# Reading a minibinder interface on a Catenulispora DUF4440 protein

The target is a DUF4440 domain-containing protein from Catenulispora, and the sequence used here may be one domain of it. Its site centers on a strand running from His71 to Leu79, with helical Gln11, strand residue Arg89 and several loops nearby.

Target sequence: MGSEHPDKSVQAVFKAMSEAWAAPDATEFVACYTDDATVIGPGIYLRGREDISRSMAAAFAGPLKDSSRPHSVQAVRFLPGGTAIVVTRSATILPGEAVASPDRQHLVTWLLTRHDGGWLVEANHMCQA

Starting design: SNEKKFEVKQPSGDVTVIIEVEGDPDAEHEVDGNEITITLTNLPDSMTDLDGSPLYVELRGEADNYLAPIDFELDGKTLTITITLTPLEDVLR

Folding the sequences together gives this model.
Amino acid sequence: MGSEHPDKSVQAVFKAMSEAWAAPDATEFVACYTDDATVIGPGIYLRGREDISRSMAAAFAGPLKDSSRPHSVQAVRFLPGGTAIVVTRSATILPGEAVASPDRQHLVTWLLTRHDGGWLVEANHMCQA
Amino acid sequence: SNEKKFEVKQPSGDVTVIIEVEGDPDAEHEVDGNEITITLTNLPDSMTDLDGSPLYVELRGEADNYLAPIDFELDGKTLTITITLTPLEDVLR
């Protein structure tokens, strides 16, 4: 009976992250990550929610103000043990842009883990697309 | 290999959907506008939740033209996968 809620979709994580980005809301953004999550990209290595929150709050106050970051899901693989691997094409779109510049277009691998109430990001790794 | 594969024609570019799932479930899909609904029935008893069994969904072709949310709903031995192919140009305008 009580555990028949299969509605914690992988999409809910990406929707929440995109919404937090556009708000912007660094606290809600970091809530999509596990406590010890890692974020890696060109020139970026963030470790844990505090590091992620601080980095995103600074970016939202500066260069990423009024930006959006859509995620185009390319593949989803569910694995035993409450793990999912997702590949997205993700881009950071600045105000007034129709298309992100190439250095803000990314191919991203996400490692998600299942928790009460849904999926959280345990790690992601992005590179220029 | 239990691959299900089909092409979806869309105004902003065609997308190929690939699904790999254990067993030999029956597969049907419907396209209503930009919404694709895939229904897998007669799933094996081992598919009691999504995080307990291998399931793979991939979008190919012109898929990167879309913000393509993929939702999963498992109810008994039926899995419903809903993909919404929203053109990125519509989201970014």

The binder has 93 residues. Its fifth strand makes backbone hydrogen bonds with target Gln74, Val76 and Phe78, and its sixth lies against the same stretch. All structures and outcomes here come from computation, with nothing measured in an assay. Each variant is compared with the working design, the best one so far, and replacements are always in the binder.

## L59R + F72L

Binder Leu59 makes a backbone hydrogen bond with target Gln74, while Phe72 rests against target Val76 and Phe78. With both replaced, predicted affinity falls sharply, and the starting design stays. The variant cannot be placed reliably on the target. The added charge or the lost aromatic ring could be responsible, but their effects cannot be separated.

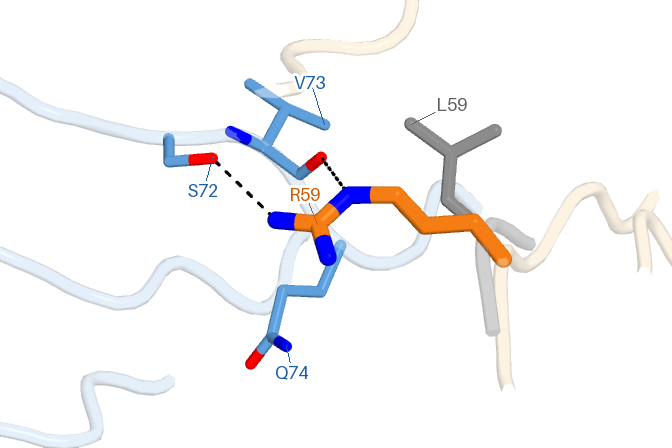
L59R beside target Ser72, Val73 and Gln74, with the old side chain gray, the new one orange and target residues blue. Dashes in these pictures mark polar contacts in a single prediction; a bond that most other predictions lack is treated as absent in the text.

## V57I

Binder Val57 pairs with target Val76 through its backbone. The isoleucine variant is a poorer predicted binder and is dropped. Its position on the target is uncertain. Both residues are branched and suit strands, so the extra carbon may simply lack room.

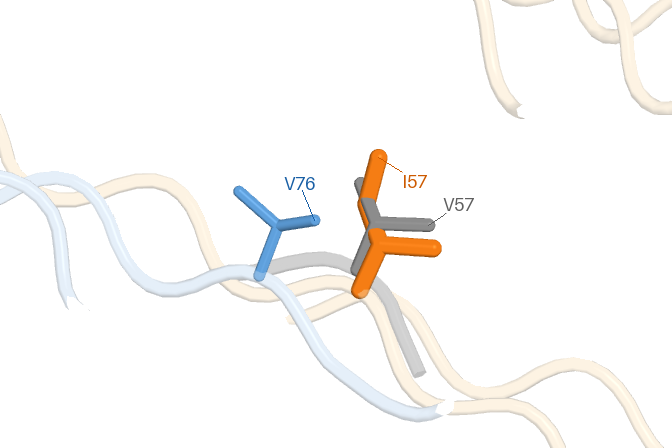
V57I beside target Val76.

## A68S

Binder Ala68, in the sixth strand, only grazes target Ser72 and Val73. With serine, predicted affinity rises, and this becomes the working design. Ser68 hydrogen-bonds to the backbone of target Val73, although binder Asp51 loses a backbone bond to target Gly81. A small hydroxyl plausibly satisfies an exposed backbone group that a methyl cannot.

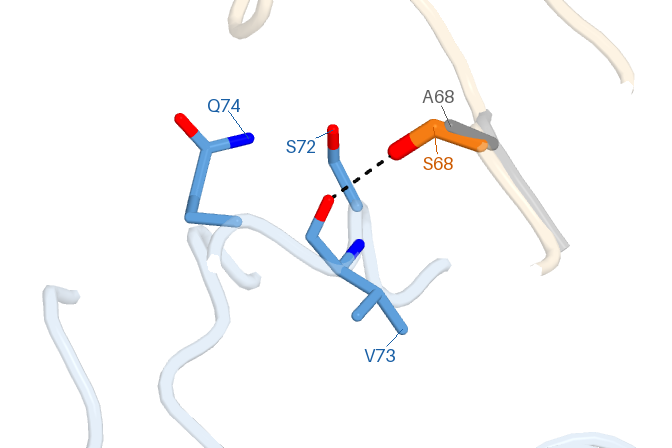
A68S with target Ser72, Val73 and Gln74.

## V57W + E73N

This variant changes binder Val57, the backbone partner of target Val76, and Glu73, which has no consistent target contact. It is predicted to bind much more weakly and is discarded. No dependable binding arrangement emerges. Crowding by tryptophan would agree with the isoleucine result, though E73N may contribute.

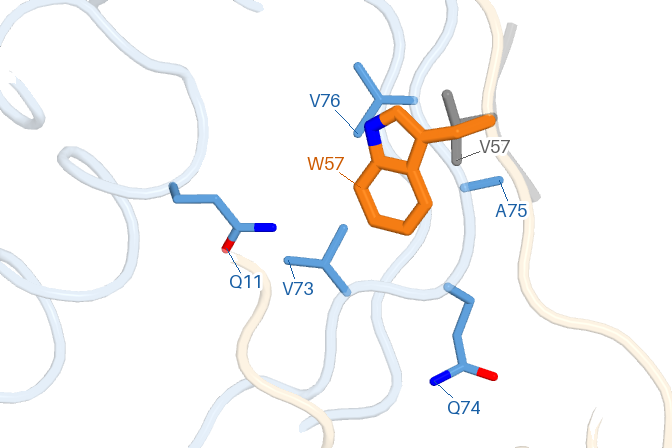
V57W near target Gln11 and Val73 through Val76.

## P54N

Binder Pro54, in the fifth strand, brushes target Phe78. The asparagine variant is a better predicted binder, so the replacement is kept. Asn54 only skims target Phe78 and Pro80, while binder Ser68 gains a hydrogen bond to target Ser72. The local contacts explain little. Removing proline frees a backbone NH and relaxes the chain, which may help strand pairing.

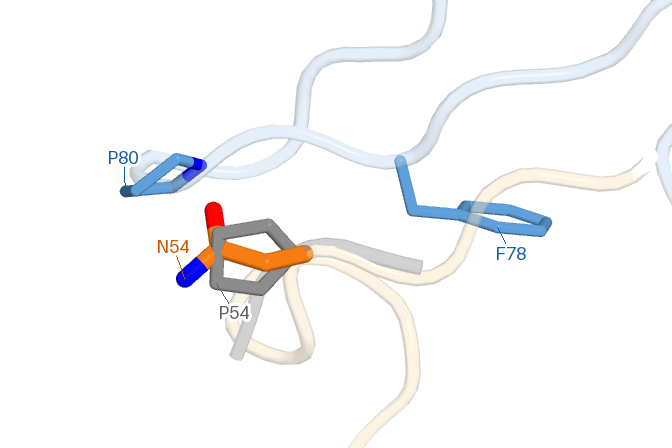
P54N beside target Phe78 and Pro80.

## G33D + L92N

Both positions lie in binder loops: Gly33 has no persistent contact with the target, and Leu92 leans on target Ile93. Predicted affinity is higher, and both replacements are carried forward. Asn92 keeps the Ile93 contact and hydrogen-bonds to the backbone of target Ala98, while Asp33 makes no steady contact. Binder Gly52 also gains a backbone bond with target Leu79. These bonds may help, but neither replacement can take the credit alone.

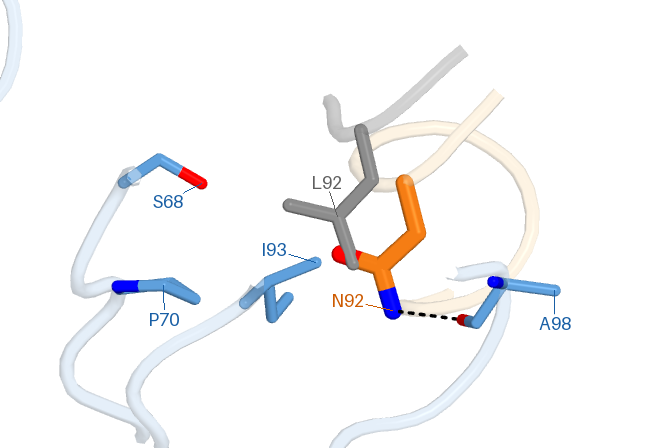
L92N with target Ser68, Pro70, Ile93 and Ala98.

## L67I + F72Y

Binder Leu67 sits against target Pro70 and His71, and Phe72 against target Val76 and Phe78. Predicted affinity falls steeply, leaving the working design unchanged. The modelled placement is unreliable. Tyrosine's hydroxyl may suit that hydrophobic patch poorly, or isoleucine's branching may disturb packing at 67. Both variants altering Phe72 fare badly, but each carries another replacement.

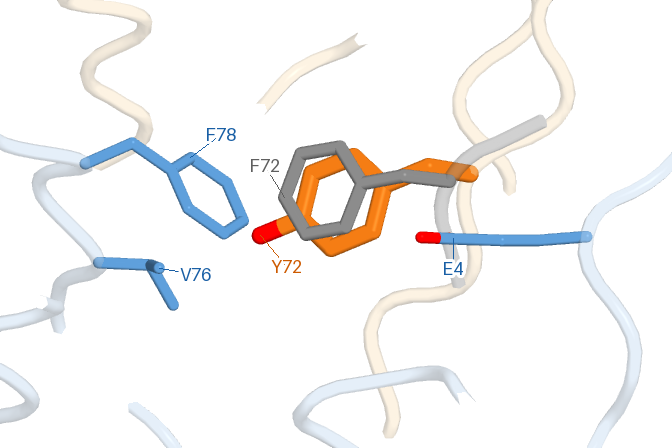
F72Y with target Glu4, Val76 and Phe78.

## Y56I

Binder Tyr56 lies across target Ala75 and Arg77. With isoleucine, the design is predicted to bind more weakly, so tyrosine stays. Ile56 still touches Arg77 but no longer packs against Ala75. A broad ring probably covers this face of the strand better than a shorter, branched side chain.

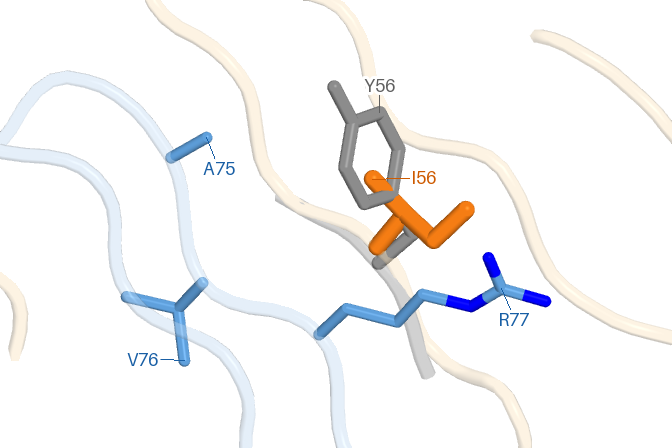
Y56I beside target Ala75, Val76 and Arg77.

## D64E

Binder Asp64, in a loop, packs against target Arg89 and forms a salt bridge with it. Predicted affinity is essentially unchanged with glutamate, and the replacement is not adopted. Glu64 preserves both interactions. The loop and the flexible arginine can presumably absorb an extra methylene.

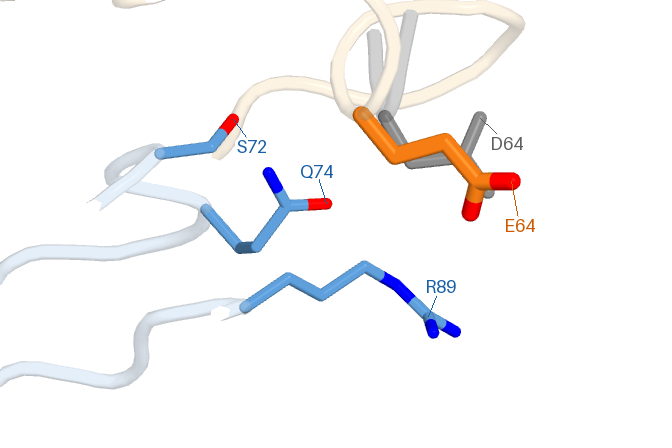
D64E with target Ser72, Gln74 and Arg89.

## S68L

Binder Ser68 hydrogen-bonds to target Ser72 and to the backbone of target Val73. The leucine variant is a far poorer predicted binder and is set aside. Leu68 makes only glancing contact with target Ser72, Val73 and Gln74, and binder Asp71 loses its packing against target Gln11. Leucine's side chain cannot hydrogen-bond, and its bulk may hold the strands apart, which would explain why the loss is so large.

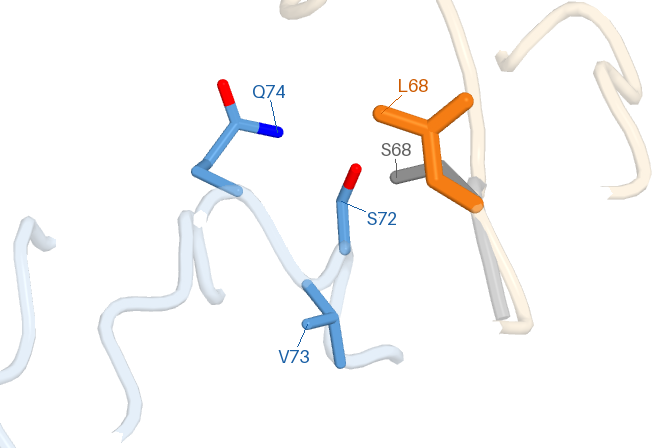
S68L against target Ser72, Val73 and Gln74.

## P69S

Binder Pro69, in the sixth strand, rests on target Gln11. Predicted affinity rises with serine, giving a new working design. Ser69 keeps that contact, and neighboring Ser68 gains backbone hydrogen bonds with target Ser72 and Val73. Binder Leu67 shifts its packing from target His71 to Ser72. The benefit seems indirect: without proline's ring constraining it, the strand may align better with the target.

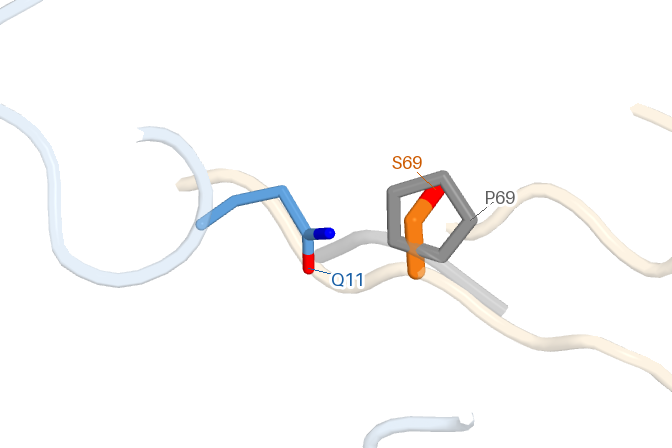
P69S beside target Gln11.

## L55Q

Binder Leu55 both packs against target Phe78 and bonds to its backbone. With glutamine, predicted affinity is much lower, and leucine is retained. The binder shifts, leaving Gln55 scarcely in contact with Phe78. Backbone bonds from binder Gly52 to target Leu79 and from binder Asn54 to target Phe78 disappear, as does binder Tyr56's packing on target Ala75. Hydrophobic contact here probably holds the surrounding strand pairing in place.

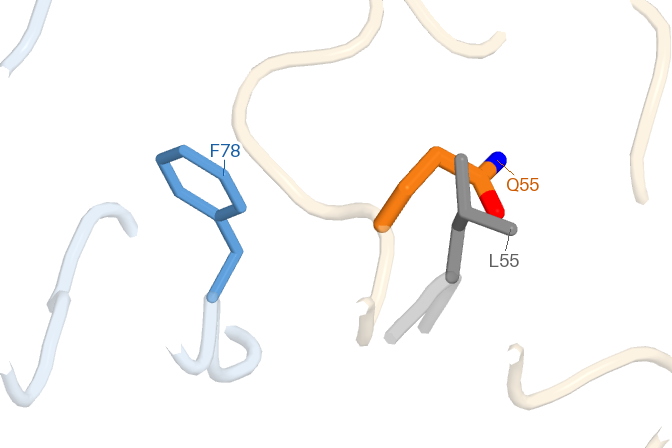
L55Q beside target Phe78, with the old binder superimposed on the new pose.

## N92F

Binder Asn92 touches target Ile93 and Ala98 and hydrogen-bonds to the latter's backbone. Phenylalanine leaves predicted affinity about the same, so asparagine remains. Phe92 gives up the hydrogen bond but packs against target Pro70, Ile93 and Ala98. Broader packing may compensate, or the bond may be worth little.

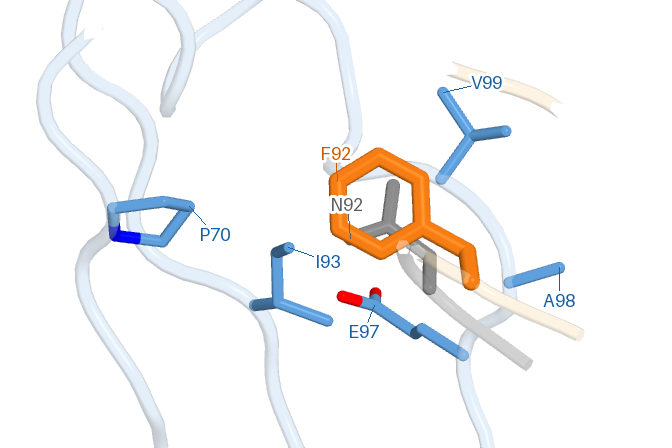
N92F among target Pro70, Ile93, Glu97, Ala98 and Val99.

## E58D

Binder Glu58 lies against target Ala75. The aspartate variant is predicted to bind about as tightly and is not kept. Asp58 maintains the contact, although binder Tyr56 loses its own with Ala75. Binder Asp51 trades packing on target Gly82 and Trp119 for a hydrogen bond to the Gly82 backbone. Side-chain length at 58 appears to matter little between these acids.

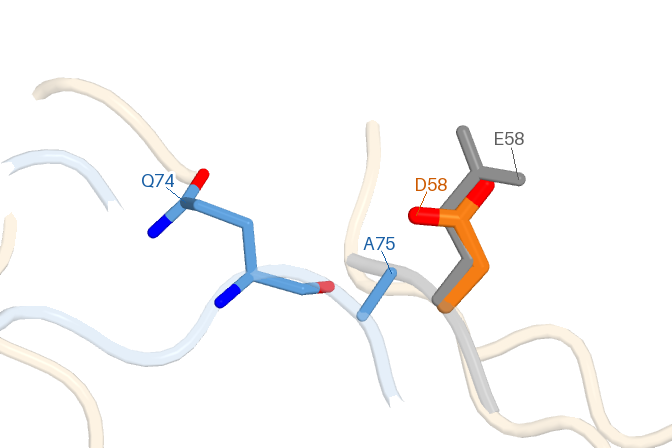
E58D beside target Gln74 and Ala75.

## Y66W + I70Q

Binder Tyr66 makes a backbone hydrogen bond to target Ser72, while Ile70 makes one to target Gln11 and packs against target Val73. Predicted affinity falls, and neither replacement is kept. Gln70 retains its contacts, but Trp66 only grazes Ser72. Binder Ser68 loses a bond to target Gln74, and packing on target Arg89 passes from binder Asp64 to Ala63. Tryptophan may disturb the local bonding, though a polar residue against Val73 could also be costly.

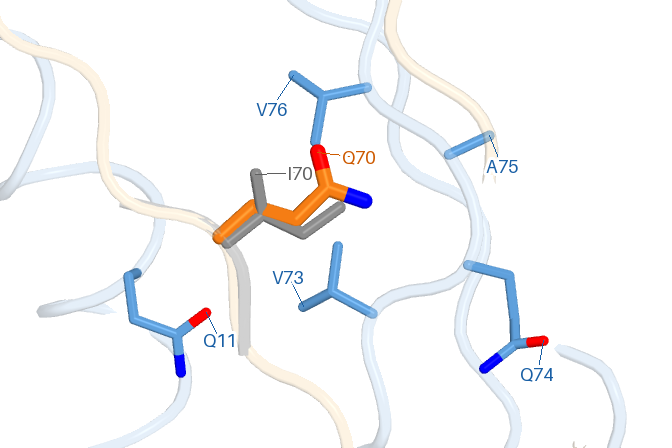
I70Q with target Gln11 and Val73 through Val76.

## E73D

Binder Glu73 has no lasting contact with the target. Predicted affinity holds steady with aspartate, and the working design stands. Asp73 just reaches target Ser3, while binder Leu67 loses its packing on target Pro70. Position 73 seems peripheral, which points toward tryptophan as the problem in V57W + E73N, although asparagine is never tested alone.

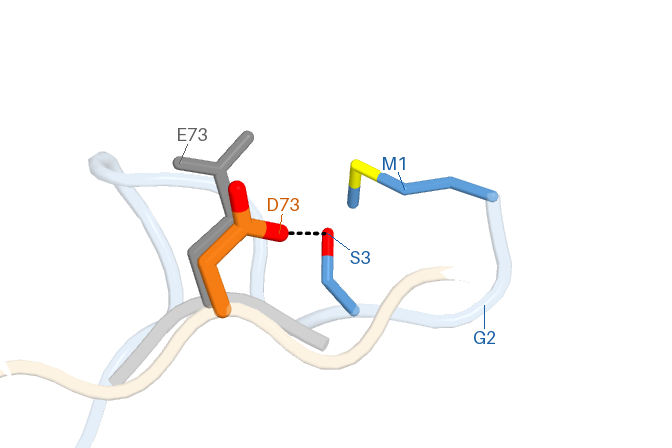
E73D near target Met1, Gly2 and Ser3.

## D51F

Binder Asp51, in a loop, now rests against target Gly82 and Trp119. The phenylalanine variant is a comparable predicted binder and is not taken forward. Phe51 finds no stable contact, and binder Gly52 loses its backbone bond with target Leu79. These contacts at the rim apparently contribute little.

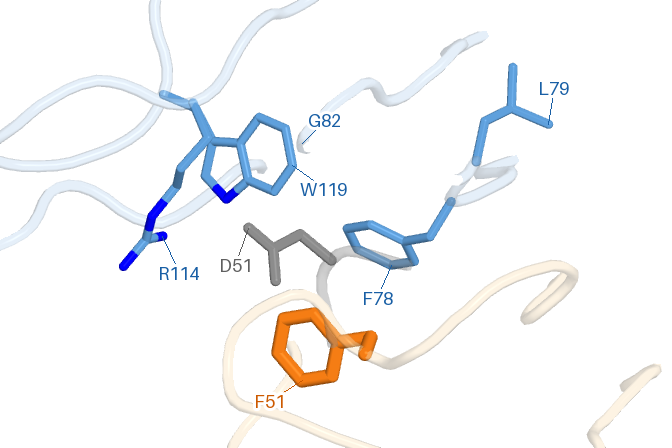
D51F with target Phe78, Leu79, Gly82, Arg114 and Trp119.

## Y66Q + S68N

Binder Tyr66 bonds through its backbone to target Ser72, and Ser68 hydrogen-bonds with target Ser72, Val73 and Gln74. Predicted affinity is much the same, so the working design is retained. Gln66 keeps its backbone bond, and Asn68 keeps the bonds to Ser72 and Val73 but not Gln74. Elsewhere, binder Asp49 gains a salt bridge with target Arg114, Ala63 gains a backbone bond to target Gln74, and Asn92 loses packing on target Ala98. Asparagine seems able to stand in for serine, though compensating effects are possible.

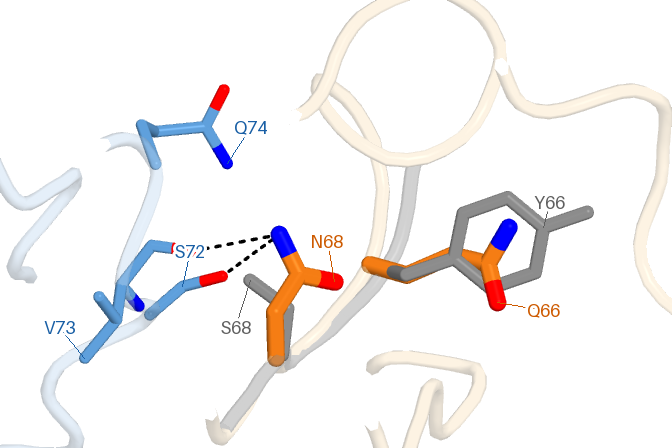
Y66Q + S68N beside target Ser72, Val73 and Gln74.

## The resulting design

The best design overall carries G33D + P54N + A68S + P69S + L92N. It is predicted to bind far more tightly than the starting design, and its interface is modelled with confidence.

Final design: SNEKKFEVKQPSGDVTVIIEVEGDPDAEHEVDDNEITITLTNLPDSMTDLDGSNLYVELRGEADNYLSSIDFELDGKTLTITITLTPLEDVNR

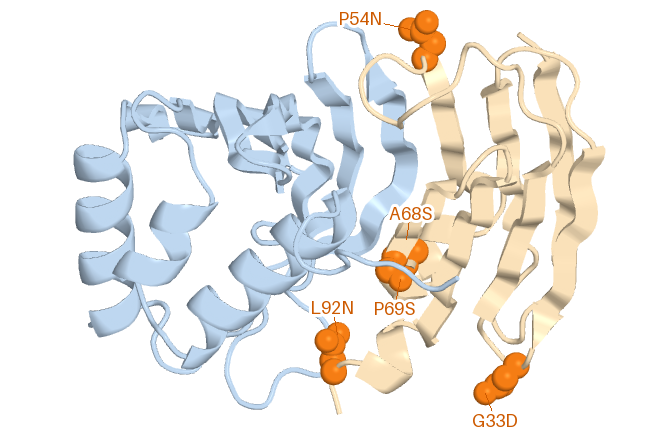
The whole final complex, with the target pale blue, the binder pale orange and side chains that differ from the start as orange spheres.

## What this target wants from a binder

The predictions favor a binder that follows the target's backbone from Ser72 to Leu79, with hydrogen bonds from binder positions 54, 55, 57 and 59 in one strand and 66 and 68 in the next. Replacing the prolines at 54 and 69 helps, probably by easing that pairing.

Among binder side chains, they favor hydrophobic Leu55 against target Phe78, aromatic Tyr56 over target Ala75 and Arg77, and compact valine at 57. Position 68 suits a small hydrogen-bonding residue: serine, or apparently asparagine. Phe72, against target Val76 and Phe78, is worth preserving, although its evidence comes only from paired replacements. Positions 51 and 92 tolerate quite different chemistry, and either acid serves at 58, 64 and 73.

The predictions argue against extra bulk at 57, a polar residue at 55, losing the ring at 56, and a large hydrophobic side chain at 68.